# Recognition of a cyclophilin TM1367-like domain by a helical minibinder

The target was a cyclophilin TM1367-like domain-containing protein.

Target sequence: MKRIINVVFLDLDNKNVRIELNDALSPKTFKAILDNLPVEVSINKWGEELYTDRTTIAVGQEDNAKTEVNELDVAYWPEGNALCLFYGPTPISKNGKIITYSPVNIIGKIVDSSNKDDILNQIKERAKVIIGKSI

Starting binder sequence: MSERERRKLARLRELAAQIRERAPRFIELVAEELGISPEELLEAIESGEAGSEEYFHALSGVFMFARAEIHAENPEAFALIFELIRVLVAQ

Co-folded model of the target and the binder:
């Protein structure tokens, strides 16, 4: 099953990043996220990863959790109760691999959005976002 | 010691002093996580030992988990901590 959600940047005139969630690798996480949207949180930078402050979404590590992810992967980080957007290497990434701080449940990918590269390059530390279902 | 390594250690000493002054709470949180004193942590930063796996995992973990607290303490020091992380992993 697939669903489109948006990360809307309140401080960038409501520009958004579009995400396609799917339930292939992390079906419990997929359901938990959709059941708890919308969320309004601050978002943090960790190299070329964005991760939210702790959300109300509570789900454990799933069997297919990973510490290596691909560019444009979207994941849920159980230790931080956070949604994570990976658009390049984190500070601990090595050998062309994007390495997470600890295991994450893969839930989808960043997909086409207007000005994606401009948005990701303009984000300030602790920007306010609303994450919600597509209209 | 190479010129590159000498510059790295000089930068780490400068960053340690600035972080101690401007973000002592970050130092306290990381030291507590490691079970060492703040002074021992500052020495590990200055020597580059804080780039080793155990120290760096604790340092980066506290920075990621306590991001809101660290930012609220001193937003300028937040940038110093991020620079510290980059310098520690640079080769």
């Amino acid at each position: 099953m697939k669903r489109i959600i948006n990360v809307v940047f309140l401080d960038l005139d409501n520009k958004n990043v579009r995400i396609e969630l799917n339930d292939a690798l992390s079906p419990k996480t997929f359901k938990a996220i959709l059941d708890n949207l919308p969320v309004e949180v601050s978002i943090n930078k960790w190299g070329e990863e964005l991760y939210t402050d702790r959300t109300t979404i509570a789900v454990g590590q799933e069997d297919n959790a990973k510490t290596e992810v691909n560019e444009l992967d979207v994941a849920y980080w159980p230790e931080g109760n956070a949604l994570c957007l990976f658009y390049g290497p984190t500070p601990i990434s090595k050998n062309g691999k994007i390495i997470t701080y600890s295991p994450v449940n893969i839930i989808g990918k960043i997909v086409d959005s207007s000005n994606k590269d401009d948005i990701l390059n303009q984000i300030k530390e602790r920007a306010k976002v609303i994450i919600g279902k597509s209209i | 010691m190479s010129e590159r390594e000498r510059r790295k250690l000089a930068r780490l000493r400068e960053l340690a002093a600035q972080i101690r002054e401007r973000a002592p709470r970050f130092i306290e949180l990381v030291a507590e996580e490691l079970g060492i004193s703040p002074e021992e942590l500052l020495e590990a930063i200055e020597s580059g030992e804080a780039g080793s796996e155990e120290y760096f995992h604790a340092l980066s973990g506290v920075f990621m988990f306590a991001r809101a607290e660290i930012h609220a303490e001193n937003p300028e020091a937040f940038a110093l901590i991020f620079e510290l992380i980059r310098v520690l992993v640079a080769q």

All structures and binding outcomes described here are computer predictions, not measurements.

## Helix 4 opposite the target's Glu125 and Arg126

All told, the R67W variant was predicted to bind far more weakly than the starting design, which remained the incumbent. Arg67, on binder helix 4, had rested against the target's Asn44, Tyr51 and Glu125, with hydrogen bonds to Tyr51 and the Lys45 backbone and a salt bridge to Glu125. The variant could not be placed reliably on the target, probably because a rigid, neutral indole cannot reproduce that polar network.

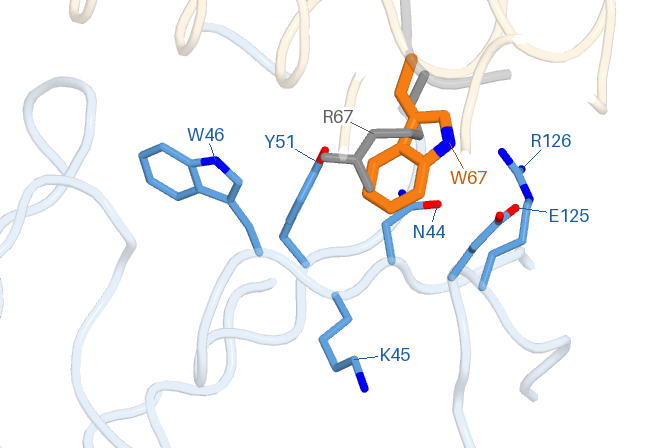
R67W, with the old side chain in gray, the new one in orange, and target residues including Asn44, Lys45, Tyr51 and Glu125 in blue. Here and below, any dashes link polar atoms that lie close in one sampled model; the text counts only contacts that most of the models share.

The modelled interaction between the target and the F63D+R67K+H71L+F82A variant suffered severely. Besides altering Arg67, it replaced the binder's Phe63, His71 and Phe82, which had touched the target's Trp46, Arg126 and Pro91, respectively. No dependable binding mode emerged, and the loss could not be assigned to any one substitution.

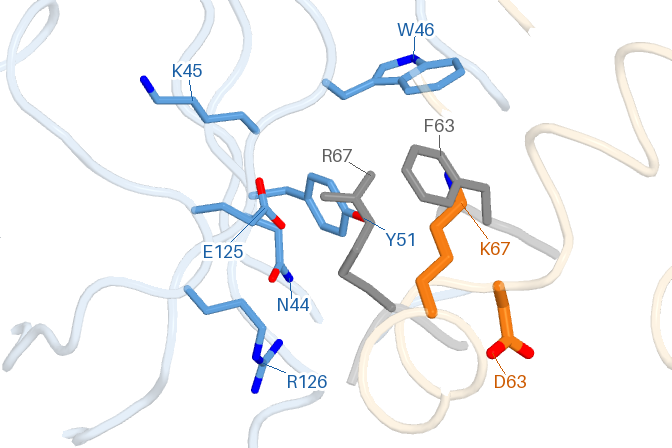
R67K and F63D, laid onto the incumbent's pose, near target Lys45, Trp46, Tyr51 and Glu125.

One would have expected the H71V variant, compared with the incumbent, to bind much more weakly. The binder's His71 had lain against the target's Arg126, and with valine the arrangement of the complex became uncertain. This version of the binder may have depended on the histidine contact, though the structures did not establish that.

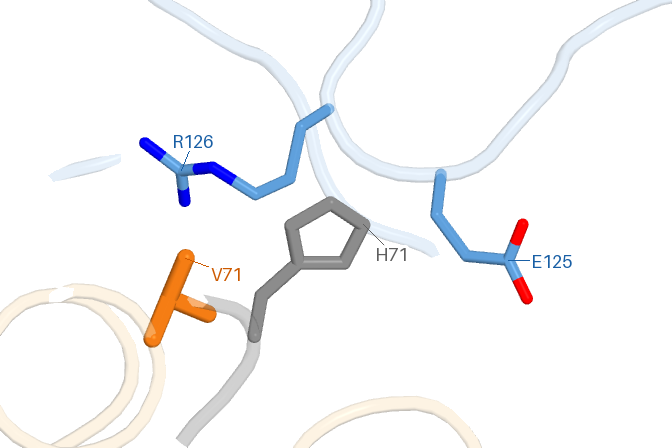
H71V beside target Glu125 and Arg126.

## The flanks at the target's Ile92 and Glu125

F56I rendered the binder more potent in its predicted binding, and the variant became the incumbent. Phe56 of helix 4 had pressed on the target's loop residue Ile92. The smaller isoleucine only grazed it, while the binder's Val89 came into contact with it. Removing the ring may have let helix 5 settle against this loop.

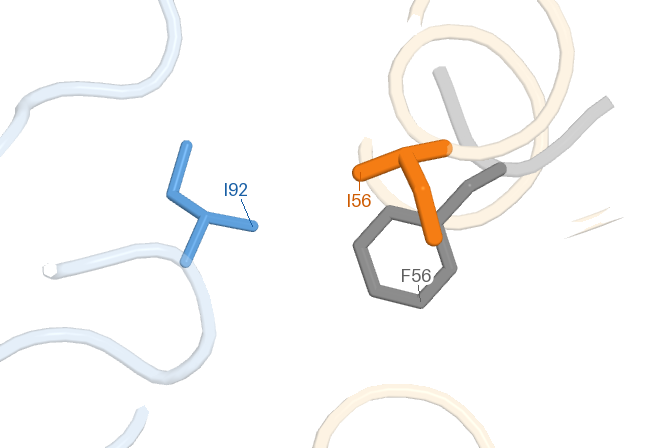
F56I beside target Ile92.

Overall, the F78P variant was computed to bind more strongly, and it was carried forward. Proline, like phenylalanine, met the target's Glu125 from binder helix 5. The binder's His71 now reached Glu125 too, although Val89 left the target's Ile92. A compact residue at position 78 plausibly gave the glutamate room to approach helix 4.

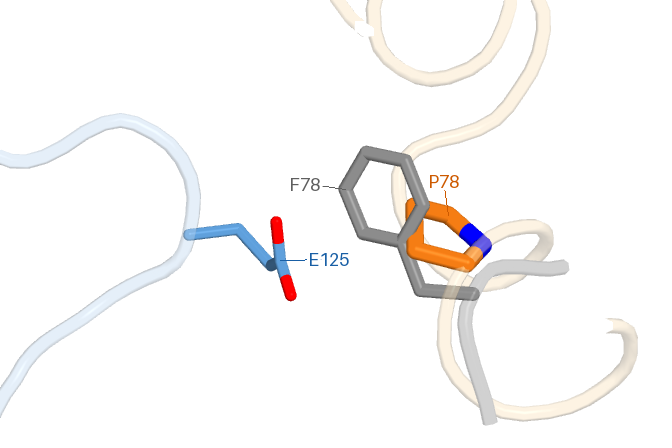
F78P beside target Glu125.

The predicted interaction between the target and the I56F variant was essentially unaffected. The restored ring again leaned on the target's Ile92, and the binder's Arg67 added packing against the target's Glu125, without evident benefit. Ile56 was retained, but its advantage apparently did not persist once Pro78 was present.

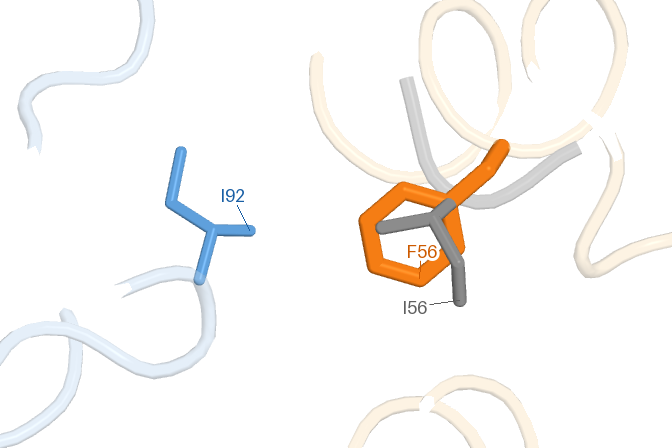
I56F beside target Ile92.

The H71V variant, made this time from the incumbent carrying Ile56 and Pro78, would have been expected to bind about as tightly as its parent. Valine preserved the histidine's contacts with the target's Glu125 and Arg126. His71 stayed, but the contrast with the earlier H71V variant suggested that its importance depended on the rest of the binder.

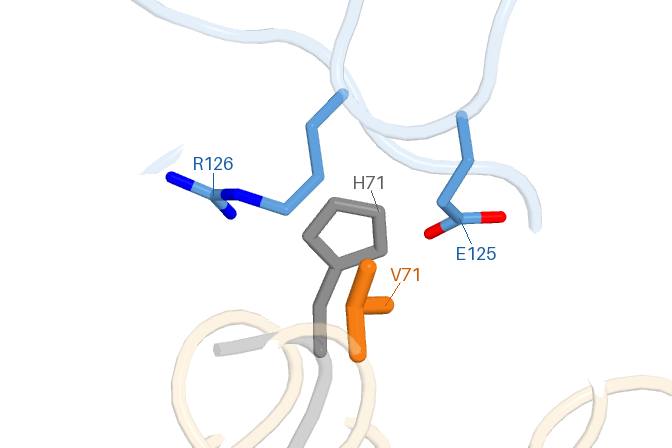
H71V with target Glu125 and Arg126.

## The target's aromatic cluster

G61L left the binder far less potent in modelled binding. Gly61 of helix 4 had only brushed the target's Tyr101, and the leucine variant found no convincing placement. Glycine has no side chain, so its value here may have been the space it left for the tyrosine.

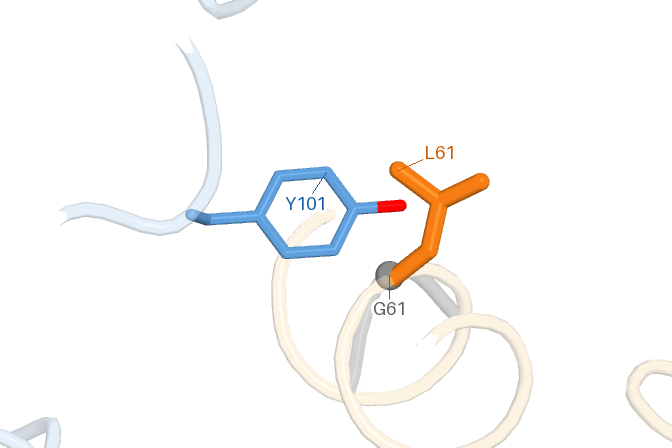
G61L, laid onto the incumbent's pose, beside target Tyr101.

Taken as a whole, the S60W+G61V+M64V+V89F variant was predicted to bind far more weakly. The binder's Met64 had nestled among the target's Trp46, Tyr51, Trp77 and Tyr101, and binder Ser60 had adjoined Trp46 and Tyr101. Binder Val89 had scarcely reached the target's Pro91. No well-defined complex resulted. Crowding at positions 60 and 61 and lost reach at 64 were plausible but inseparable causes.

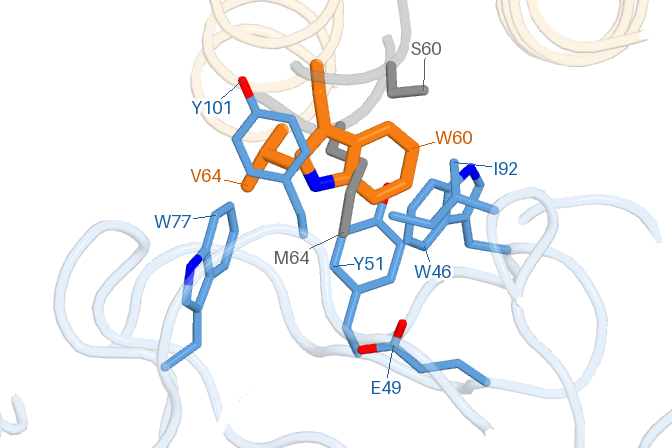
M64V and S60W among target Trp46, Tyr51, Trp77 and Tyr101.

The computed interaction between the target and the M64G variant suffered greatly, and its geometry could not be assigned with confidence. Glycine removed the flexible thioether side chain that had fitted among the target's aromatic rings, and it may also have loosened helix 4.

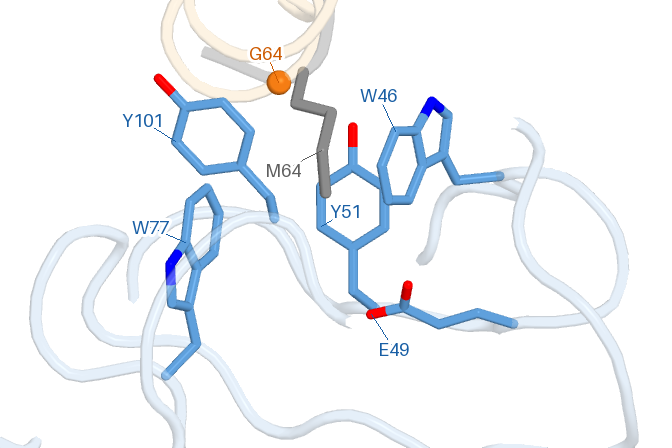
M64G among target Trp46, Tyr51, Trp77 and Tyr101.

One would have expected the M64Y variant to bind much more weakly than the incumbent. Tyrosine kept methionine's aromatic neighbours and added hydrogen bonds to the target's Trp46 and Glu49. However, the backbone hydrogen bond between binder His57 and target Tyr101 disappeared, and the binder's His71 and Pro78 parted from the target's Glu125. The rigid ring seemed to gain local contacts at the expense of the wider fit.

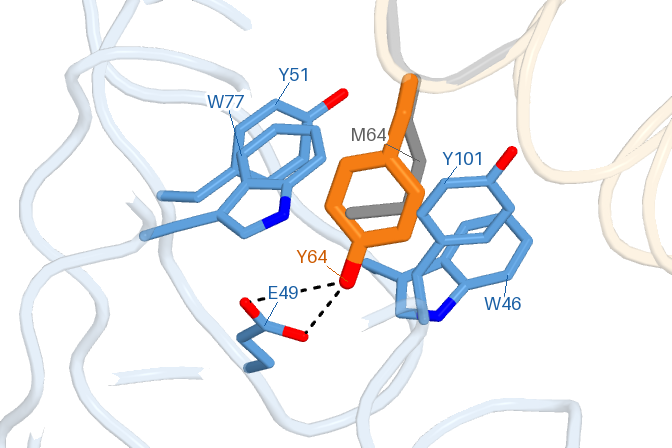
M64Y among target Trp46, Glu49, Tyr51, Trp77 and Tyr101.

## Helices 4 and 5 around the target's Lys45 and Trp46

F82D made the binder more potent in predicted binding and was carried forward. On helix 5, Phe82 had covered the target's Lys45, Trp46 and Pro91, whereas aspartate hydrogen-bonded to the backbone of target Gly47. The binder's Ile85 moved from target Trp46 to Pro91, and its Val89 met target Ile92 and Lys94. A short polar group probably suited the exposed backbone while letting the helix approach the neighbouring loop.

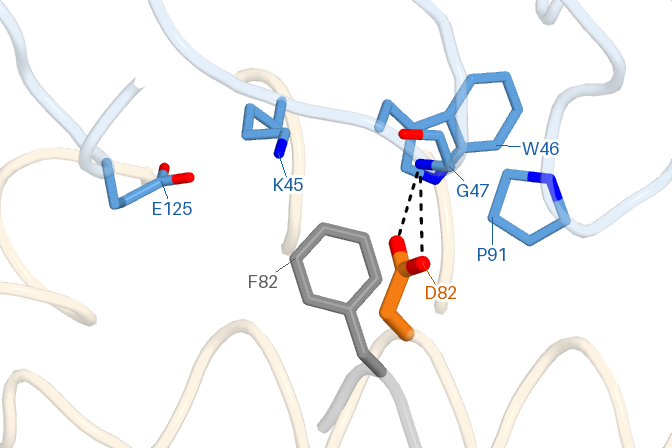
F82D near target Lys45, Trp46, Gly47 and Pro91.

For the H57L+M64F+R67Q+D82L variant, the modelled interaction with the target deteriorated sharply, leaving no trustworthy pose. The leucines could not supply side-chain hydrogen bonds to the target's Tyr101 and Gly47, glutamine lacked the charge to pair with its Glu125, and phenylalanine brought a rigid ring to its aromatic cluster. Any of these might have contributed.

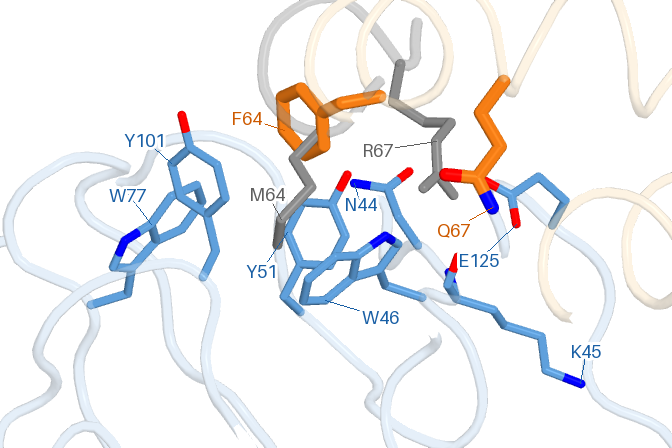
M64F and R67Q, laid onto the incumbent's pose, near target Trp46, Tyr51, Trp77, Tyr101 and Glu125.

Compared with the incumbent, the P78K variant would have been expected to bind more weakly. Lysine replaced proline's packing against the target's Glu125 with a salt bridge, but the binder shifted. Its His57 gave up hydrogen bonds and packing with the target's Tyr101, turning to Glu79 and Pro103, while binder Ile56 moved against Tyr101. The new ion pair apparently did not repay this rearrangement.

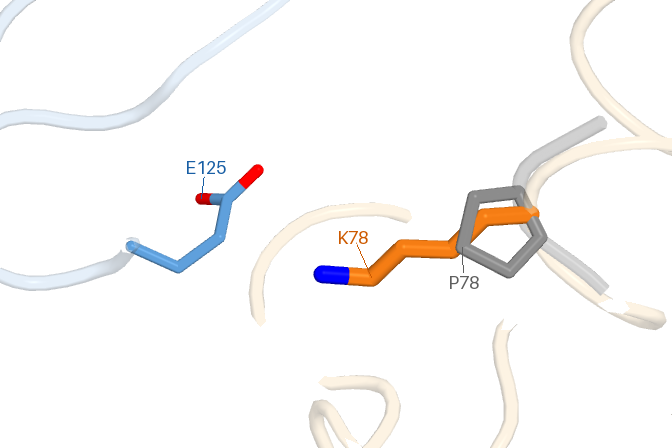
P78K beside target Glu125, with the old binder laid onto the new pose.

F63A+F65H+A68P+D82N raised the binder's computed binding potency, and this variant became the incumbent. The binder's Ala63 still touched the target's Trp46, and its His65 kept target Trp77 and Glu79 but not Tyr101. Binder Pro68 rested on the target's Arg126, which alanine had hardly reached. Binder Asn82 hydrogen-bonded to the target backbone at Lys45 instead of Gly47 and lay against Trp46 and Pro91. Nearby, binder Ile85 regained target Trp46, while binder Val89 lost target Lys94. The fit may have become closer overall, but no single substitution could be credited.

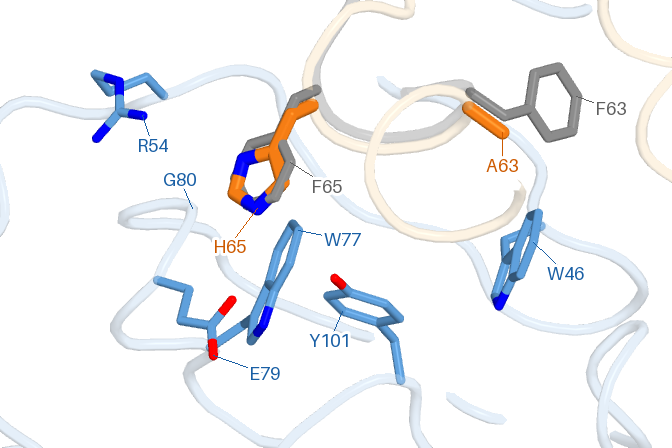
F65H and F63A near target Trp46, Trp77, Glu79 and Tyr101.

All told, the S60M+P68A+H71R+R86K variant was predicted to bind far more weakly. The binder's Met60 extended to the target's Ile92, and its Arg71 added a hydrogen bond to target Asn44 and a salt bridge to Asp53. Binder Lys86, like arginine before it, only skimmed the target's Pro91, while Ala68 lost proline's hold on target Arg126. That loss may have mattered, but the contacts did not explain so large a decline.

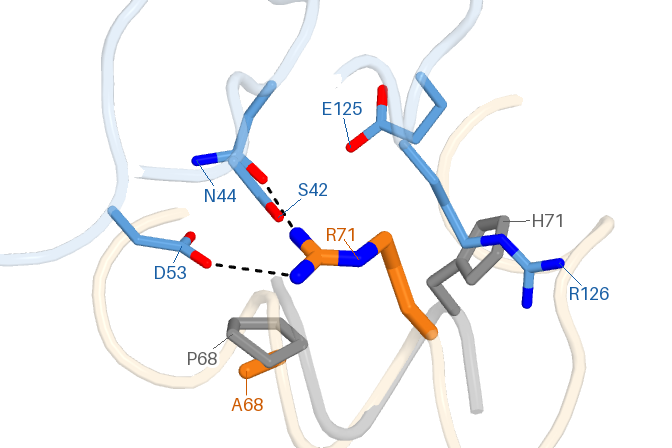
H71R and P68A near target Asn44, Asp53, Glu125 and Arg126.

The predicted interaction between the target and the P78W variant suffered heavily. Where proline had touched only the target's Glu125, tryptophan also spread over Lys45 and Trp46 and hydrogen-bonded to the Lys45 backbone. The binder's Arg67 and Asn82 lost their own bonds to that backbone, and its Ala63 left target Trp46. The indole appeared to displace better-placed partners.

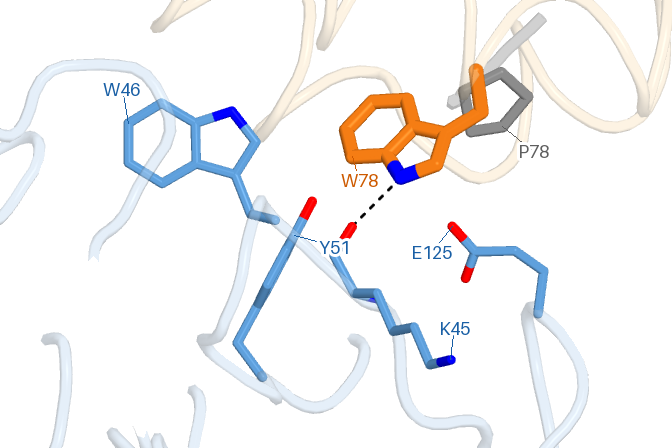
P78W near target Lys45, Trp46, Tyr51 and Glu125.

## The interface as a whole

The best design differed from the start by F56I+F63A+F65H+A68P+F78P+F82N. It had a confidently modelled interface and was predicted to bind far more strongly than the starting binder.

Final binder sequence: MSERERRKLARLRELAAQIRERAPRFIELVAEELGISPEELLEAIESGEAGSEEYIHALSGVAMHARPEIHAENPEAPALINELIRVLVAQ

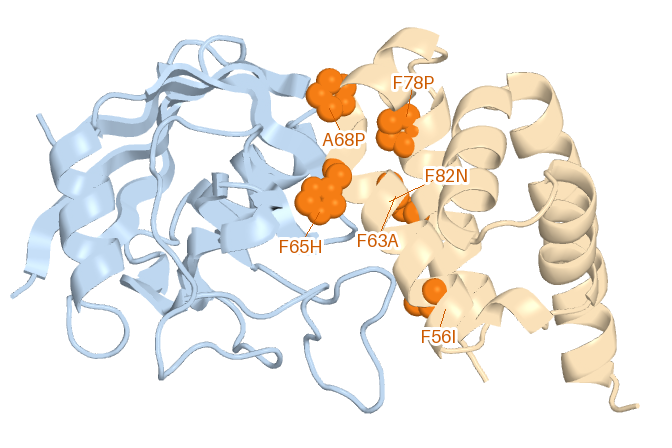
The final complex, with the target in pale blue, the binder in pale orange, and side chains that differ from the start as orange spheres.

The predictions favored an interface centred on binder helix 4. Flexible, nonpolar Met64 filled the target's aromatic cluster, where neither glycine nor tyrosine served. Positively charged Arg67 linked the target's Lys45 backbone to Glu125, and binder His57 hydrogen-bonded to the target's Tyr101, with the small Ser60 and Gly61 alongside. Binder positions 56 and 71 tolerated the alternatives tried once Pro78 was present, while Ala63, His65, Pro68 and Asn82 were supported only as a group.

On helix 5, the predictions favored compact proline at 78 and a short polar side chain at 82 able to bond to the target backbone, with nonpolar Ile85 and Val89 against the target's Pro91 and Ile92. They disfavored bulk at binder positions 61 and 78, and the aromatic replacements tried at 64 and 67. They also argued against adding a hydrogen bond or salt bridge at the cost of established bonds to the target's Tyr101 or Lys45.